User: A tyrosine on one strand of my target, a DUF4625 domain-containing protein from Alistipes, is touched by both chains of an antibody Fv.

The target sequence is: MKKWFLFLIFIACAIPSCELKEVGPEQTTFPVITDEGATIEDGGRVSSVQKVYVQANISNQYGAFYAQVKYDVKWTDKNGVEHTEQKSTNAYYFKATSDTVFYEAIIPAQKAGSTVYWLIVVTNENGLSSVTEAQQYSVYAI

The starting Fv is: VH: QVQLQQSGDDLVKPGASVKLSCKASGYTFTNFSIDWIKQRPGQGLEWIGRIKPKNRNTYYNEIFKGKATLTVDISSSTAYIQLSSLSSEDSAVYFCARSRHQRLGLGYWGQGTSVTVSS VL: DIQMTQSPASLSASVGETVTITCRTSGDVDFFLAWYQQKQGKSPQLLVYNVYTLADGVPSRFSGSGSVTQYTLKISSLQPEDFGNYYCQHIAILTSTFGGGTKVEIK

The predicted pose of the binder on its target:
Amino acid sequence: MKKWFLFLIFIACAIPSCELKEVGPEQTTFPVITDEGATIEDGGRVSSVQKVYVQANISNQYGAFYAQVKYDVKWTDKNGVEHTEQKSTNAYYFKATSDTVFYEAIIPAQKAGSTVYWLIVVTNENGLSSVTEAQQYSVYAI
Amino acid sequence: QVQLQQSGDDLVKPGASVKLSCKASGYTFTNFSIDWIKQRPGQGLEWIGRIKPKNRNTYYNEIFKGKATLTVDISSSTAYIQLSSLSSEDSAVYFCARSRHQRLGLGYWGQGTSVTVSS
Amino acid sequence: DIQMTQSPASLSASVGETVTITCRTSGDVDFFLAWYQQKQGKSPQLLVYNVYTLADGVPSRFSGSGSVTQYTLKISSLQPEDFGNYYCQHIAILTSTFGGGTKVEIK
Repeated sequence: MKKWFLFLIFIACAIPSCELKEVGPEQTTFPVITDEGATIEDGGRVSSVQKVYVQANISNQYGAFYAQVKYDVKWTDKNGVEHTEQKSTNAYYFKATSDTVFYEAIIPAQKAGSTVYWLIVVTNENGLSSVTEAQQYSVYAI
Repeated sequence: QVQLQQSGDDLVKPGASVKLSCKASGYTFTNFSIDWIKQRPGQGLEWIGRIKPKNRNTYYNEIFKGKATLTVDISSSTAYIQLSSLSSEDSAVYFCARSRHQRLGLGYWGQGTSVTVSS
Repeated sequence: DIQMTQSPASLSASVGETVTITCRTSGDVDFFLAWYQQKQGKSPQLLVYNVYTLADGVPSRFSGSGSVTQYTLKISSLQPEDFGNYYCQHIAILTSTFGGGTKVEIK
């Protein structure tokens, strides 16, 4: 049996605790990432001139507001010293169906010899975030 | 219901090795990484490393490279940490832990395994 | 790697007091920061993640705040069950680092 509750809209602004917000049947829950992927498989290899396209599929039931790809680029310099640079790129709305919102991002090409570790962060209008497990790829020279 | 059941406590001699286990249940083992954490008596938490069962990628705290080796047995849904060349500094409680689905932070913890290195 | 400096190392407080624990980071950790409570002889329990977000079942008297390199866990109106150790954690993609811990003791 499915029950739907109507929630009153309270907009109270006269007191310091004015934090009431509209609550609808969609619940104030976290975003749900239903699928994610890239133009390269986890553990795969790309060339130093290839961009990597990343997609996030998000349930339309729980909402999303924006998404980002967080990625770390690790490399070893000529002296054998390891470096890590922390980067991010925005994922942008691509399309939606009745069930799913699709976001797409591009990780720029990286220097040969780098390894890229990435994950997706999706944030809804209430500021709640969901994340994927990290994936990785390595970069070879042309 | 996610559970991480760790192996029983060990008393070991200096210079030996020990292998601790963390059996996972209540979820698809290959979908989540397992973290390992050390805590010496009366001391804070120290992150050792992480293993991703799906492809066995490992990530180590630099100070534990050469000391700790993380492995998994996918068929038994079990993660392992092997500690080598044991000394008194290795006497500690060792925890395994896992994140909640799509959340940052370690939401599920094993009960811990105490390792005591004695002469 | 990011270094995490937690302060104070210990504090004493009475039930009903409000206490604040600070975690200072050597670099910008964005919102990849979590807080844990550990009671004597037990496994740690996640309190807060993403700097601000309470984990399920955590009382609202706990709150997280901060940005860039300084982060704070606030415990309003301490209860008897809140005494114990608290740790911050930076959760990088490659690695993770815990702060040194803060022991909260009854006064």

What surrounds that tyrosine?

Reply: Target Tyr117 lies among strands and loops that mix hydrophobic residues with charged ones such as Lys70 and Asp42. All structures and shifts in binding here come from computation, not experiment. Numbering runs sequentially along each chain, without an antibody scheme.

User: Heavy Arg103, in CDR-H3, rests on target Phe30 and hydrogen-bonds to Ser130. Briefly, what does Arg103Phe do to binding?

Reply: It is predicted to impair it severely. No reliable pose emerges, so the new contacts are unknown. A rigid ring may fit poorly where a flexible, polar chain did. The starting Fv remains the working design.

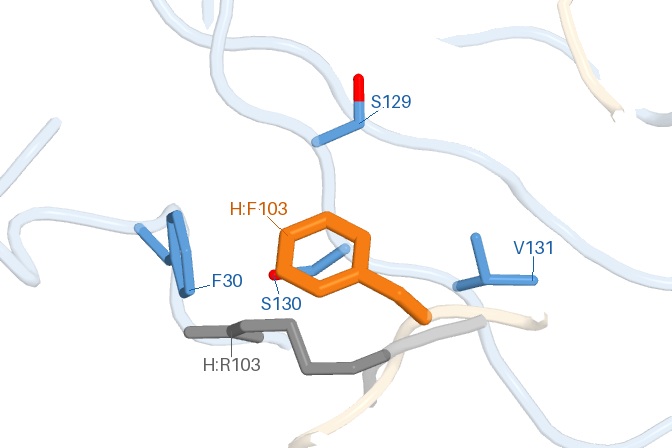
Heavy Arg103Phe near target Phe30 and Ser130, with the old side chain gray, the new one orange and target residues blue. Each close-up shows one of several predicted models, with close polar atoms joined by dashes; some don't hold up in repeat predictions, and the text doesn't count them.

User: Light Ile93, in CDR-L3, sits against target Lys70, Tyr71, Asp72, Tyr117 and Leu119. True or false: Ile93Ser makes a weaker binder.

Reply: True, it is predicted to be far weaker, and the complex cannot be placed with confidence. Small, polar serine probably leaves this patch unfilled. Ile93 stays.

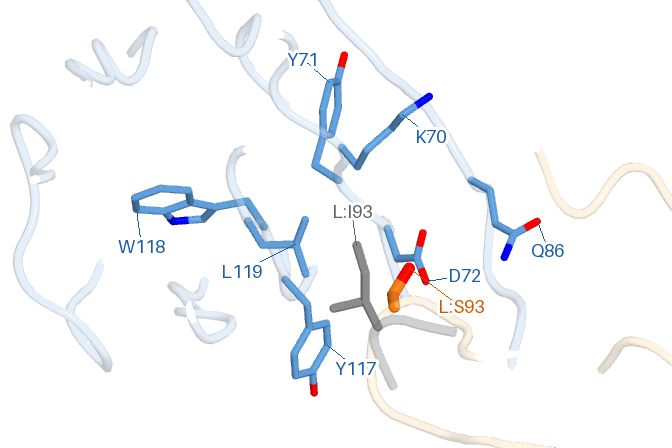
Light Ile93Ser, overlaid on the earlier pose, near target Lys70, Tyr117 and Leu119.

User: How would heavy Arg103Gln, replacing the arginine that contacts target Phe30 and Ser130, alter engagement?

Reply: It strengthens predicted engagement and joins the working design. Glutamine only grazes Phe30 and Val131, so contacts don't explain the gain. The position may suit a flexible, polar residue without needing arginine's length or charge.

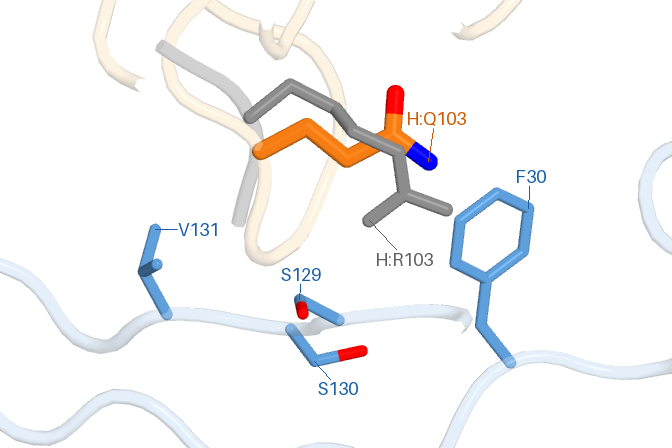
Heavy Arg103Gln near target Phe30, Ser130 and Val131.

User: Heavy Asn31, in CDR-H1, just brushes target Glu133. Does Asn31Asp sacrifice binding strength?

Reply: No, predicted strength is preserved. The pose shifts, but aspartate is equally peripheral, probably too distant for its charge to matter. The change is not kept.

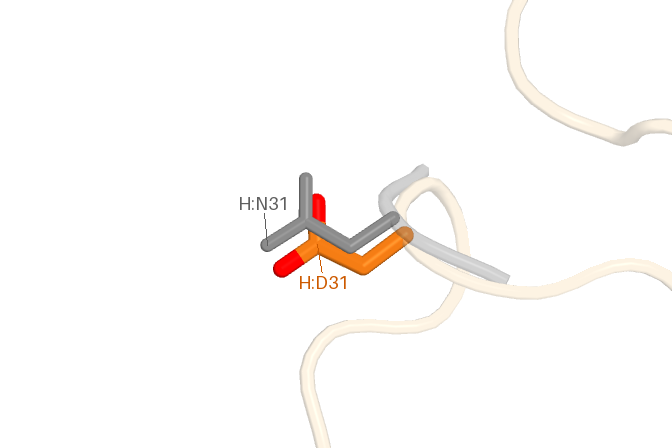
Heavy Asn31Asp, with no target residue near enough to draw.

User: Light Leu94, in CDR-L3, leans on target Tyr117. Tell me whether Leu94Ile affects binding.

Reply: It seems to: predicted binding improves, and the change is kept. Isoleucine holds Tyr117 and also reaches Asp72 and Lys74. Branching nearer the backbone may fit this surface better without adding bulk.

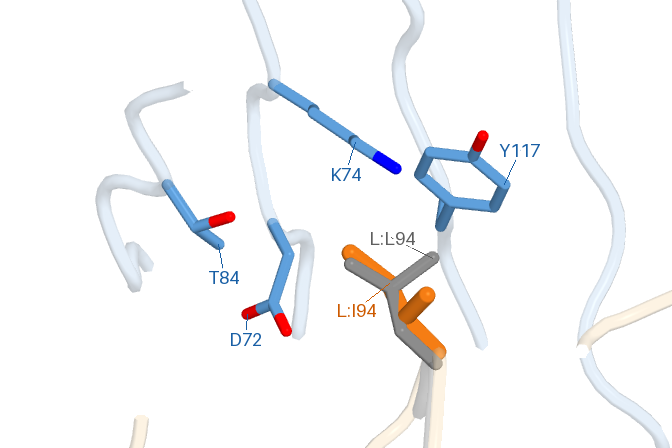
Light Leu94Ile near target Asp72, Lys74 and Tyr117.

User: Heavy Asn57, in CDR-H2, hydrogen-bonds to target Gln136. Briefly, what about Asn57Asp?

Reply: No real effect is predicted, so it is set aside. Aspartate keeps the hydrogen bond but brings a like charge near target Asp42, and light Ile94 loses Asp72 and Lys74. Neither appears to cost much.

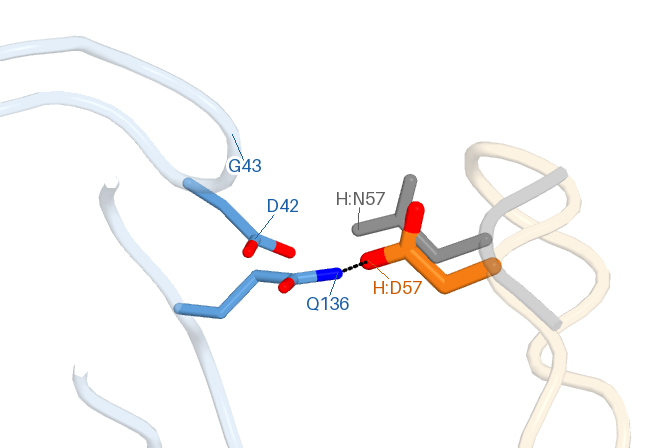
Heavy Asn57Asp near target Asp42 and Gln136.

User: True or false: heavy Asn57Tyr, replacing that same partner of Gln136, weakens the binder.

Reply: False, it is predicted to bind more strongly, and it enters the working design. Tyrosine lies against target Gly43 and Gln136, and that broad contact probably outweighs the lost hydrogen bond. The gain comes even though light Tyr49 eases off target Phe30 and light Ile94 lets go of Asp72 and Lys74.

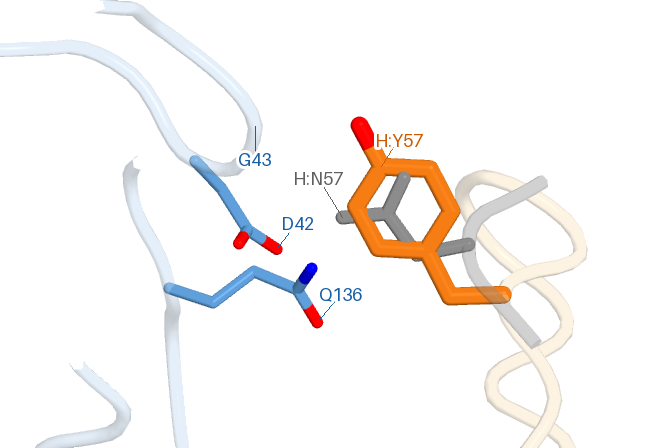
Heavy Asn57Tyr near target Gly43 and Gln136.

User: Light Phe31, in CDR-L1, covers target Val121. How would Phe31Met alter engagement?

Reply: It leaves modelled engagement about unchanged. Methionine covers Val121 too, suggesting that a nonpolar side chain suffices without a ring. Phe31 stays.

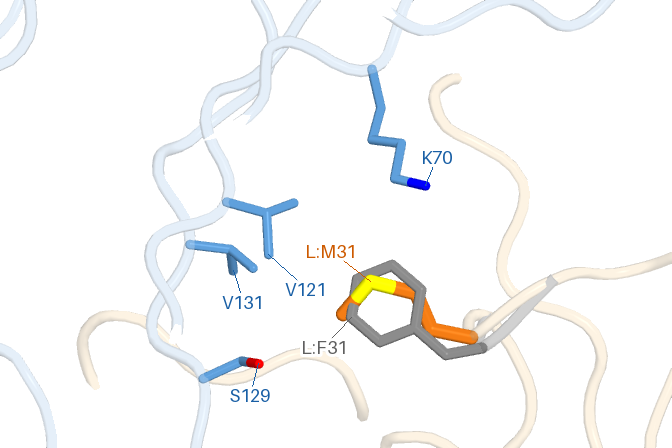
Light Phe31Met near target Lys70 and Val121.

User: Heavy Ser99, in CDR-H3, makes glancing contact with target Glu133. Does Ser99Asn cost strength?

Reply: No, computed strength holds. Asparagine finds no stable partner. Elsewhere, heavy Gln103 and light Tyr49 settle on target Phe30, and Gln103 hydrogen-bonds to the Ser129 backbone, without evident benefit. The working design stands.

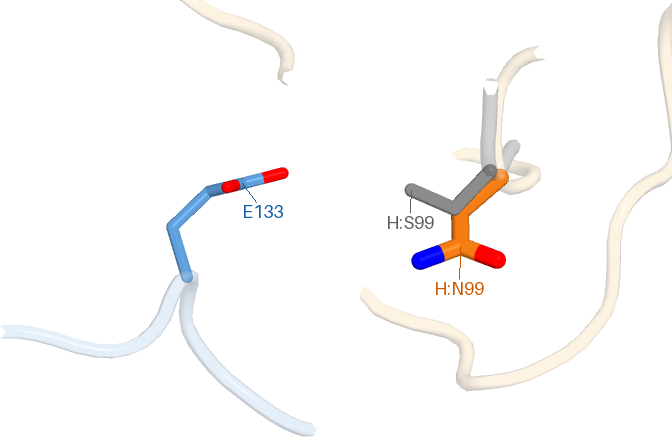
Heavy Ser99Asn near target Glu133.

User: Light Asp28, in CDR-L1, skims target Gln86. Tell me whether Asp28His affects binding.

Reply: It doesn't appear to in the predictions, and it is not adopted. Histidine also only skims Gln86, so this position probably lies too far out to matter. Light Phe32 and Tyr49 pick up target Val121 and Phe30, respectively.

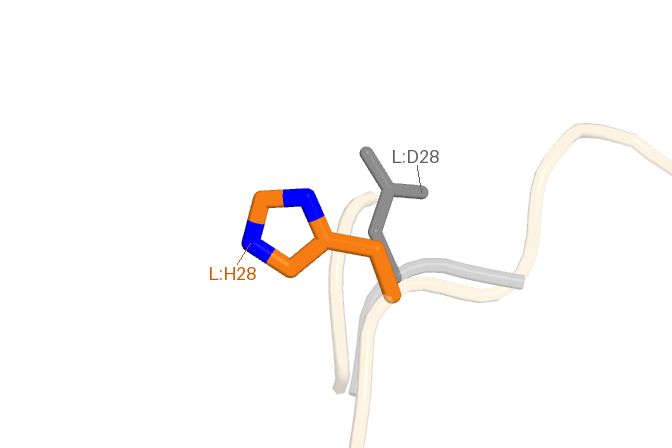
Light Asp28His, with no target residue within drawing range.

User: Heavy Gln102, in CDR-H3, nestles against target Ile33 and Ser130, hydrogen-bonds to the Ile33 backbone, and pairs backbone to backbone with Val131. Briefly, Gln102Gly and binding?

Reply: The change impairs predicted binding. Only the backbone bond to Val131 survives here, and light Tyr49 gaining target Phe30 does not compensate. The side chain's packing and hydrogen bond probably matter, and glycine may also loosen the loop. Gln102 stays.

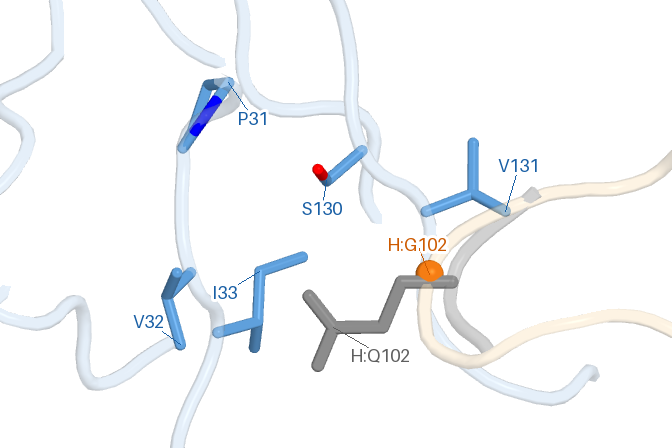
Heavy Gln102Gly near target Ile33, Ser130 and Val131.

User: Heavy Tyr57 lies against target Gly43 and Gln136. True or false: Tyr57Pro gives a weaker binder.

Reply: True, it is expected to be weaker. Proline scarcely reaches Gln136, though light Tyr49 again meets target Phe30. It offers neither tyrosine's broad face nor the hydrogen bond of asparagine or aspartate, and may strain the backbone. Tyr57 stays.

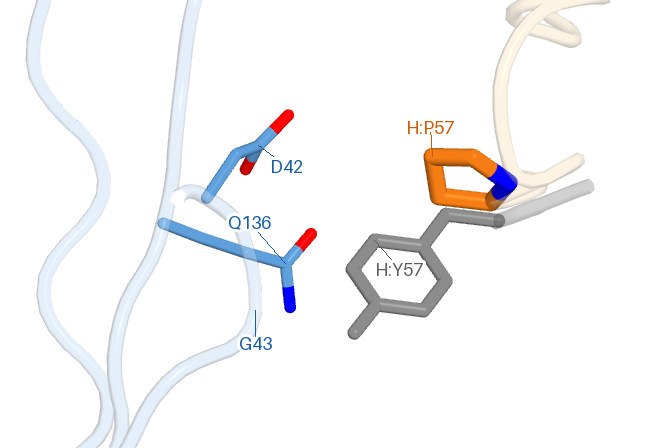
Heavy Tyr57Pro near target Gly43 and Gln136.

User: How would light Phe31Trp, enlarging the ring on target Val121, alter engagement?

Reply: Predicted engagement is much the same, so it is not kept. Tryptophan holds Val121 and adds Ser129, while light Tyr49 contacts target Phe30. As with methionine, covering Val121 seems to be enough.

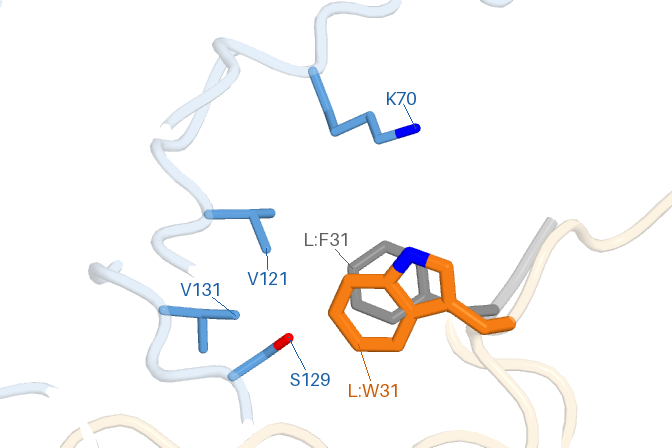
Light Phe31Trp near target Val121 and Ser129.

User: Light Tyr49, in the framework, only lightly touches target Phe30 in the working design. Does Tyr49Glu sacrifice strength?

Reply: No, modelled strength is preserved, and the working design stands. Glutamate makes no lasting contact. Heavy Lys52 gains packing on target Glu133, heavy Gln103 gains Phe30 and a bond to the Ser129 backbone, and heavy Gln102 loses Ser130. Tyr49's intermittent contact appears dispensable.

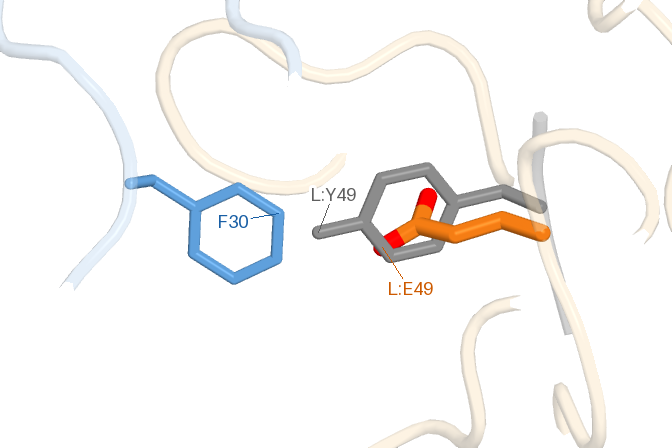
Light Tyr49Glu near target Phe30.

User: Light Ile94 rests on target Tyr117. Tell me whether Ile94Phe affects binding.

Reply: It seems to: predicted binding weakens sharply, so Ile94 stays. Phenylalanine actually touches more, namely Asp72, Lys74, Thr84 and Tyr117. Light Phe31, Phe32 and Tyr49 also gain contacts, while heavy Gln102 loses target Ser130. These contacts don't readily explain the drop, though the bulky ring may disturb the wider fit.

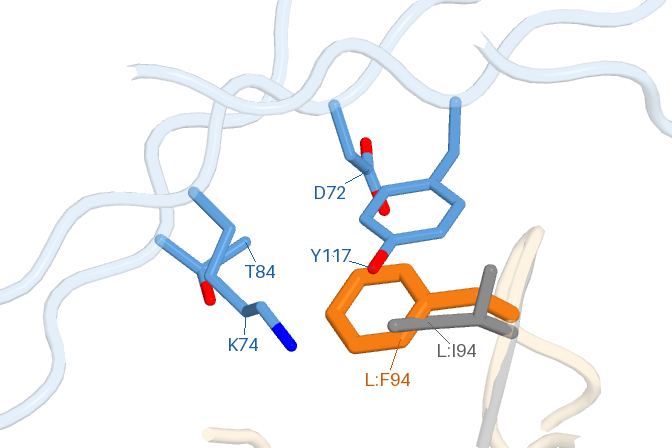
Light Ile94Phe near target Asp72, Lys74, Thr84 and Tyr117.

User: Which design comes out best?

Reply: The one with heavy Asn57Tyr/Arg103Gln and light Leu94Ile. It is predicted to bind far better than the start, with a confidently modelled interface.

Its sequence is: VH: QVQLQQSGDDLVKPGASVKLSCKASGYTFTNFSIDWIKQRPGQGLEWIGRIKPKNRYTYYNEIFKGKATLTVDISSSTAYIQLSSLSSEDSAVYFCARSRHQQLGLGYWGQGTSVTVSS VL: DIQMTQSPASLSASVGETVTITCRTSGDVDFFLAWYQQKQGKSPQLLVYNVYTLADGVPSRFSGSGSVTQYTLKISSLQPEDFGNYYCQHIAIITSTFGGGTKVEIK

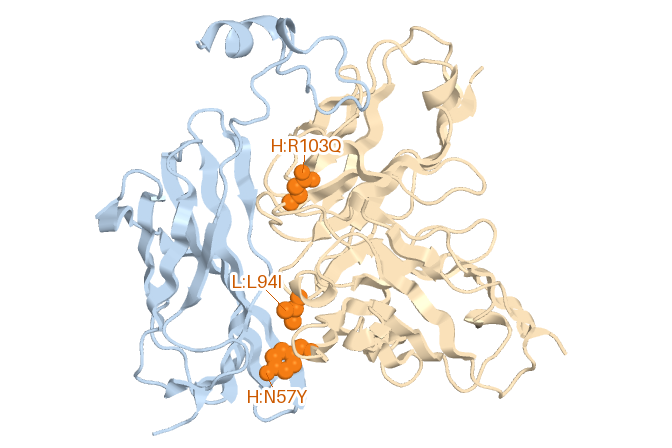
The final complex, with the target pale blue, the binder pale orange and the changed side chains as orange spheres.

User: What does this target want from a binder?

Reply: The predictions favor compact, branched hydrophobes at light 93 and 94, over target Tyr117 and its neighbors. On the heavy chain, they favor glutamine at 102 against target Ile33 and Ser130, glutamine at 103, and tyrosine at 57 over target Gly43 and Gln136. Light 31 accepts several large hydrophobes on target Val121, while heavy 31 and 99 and light 28 and 49 tolerate the changes tried.

The modelled interface also retains salt bridges from heavy Lys52 to target Asp42 and from light Asp30 to target Lys70, plus hydrogen bonds from heavy Ser33, Asn55 and Tyr59, though no variant tests them.

The predictions argue against phenylalanine at heavy 103 or light 94, proline at heavy 57, and trimming light Ile93 or heavy Gln102 to a tiny side chain.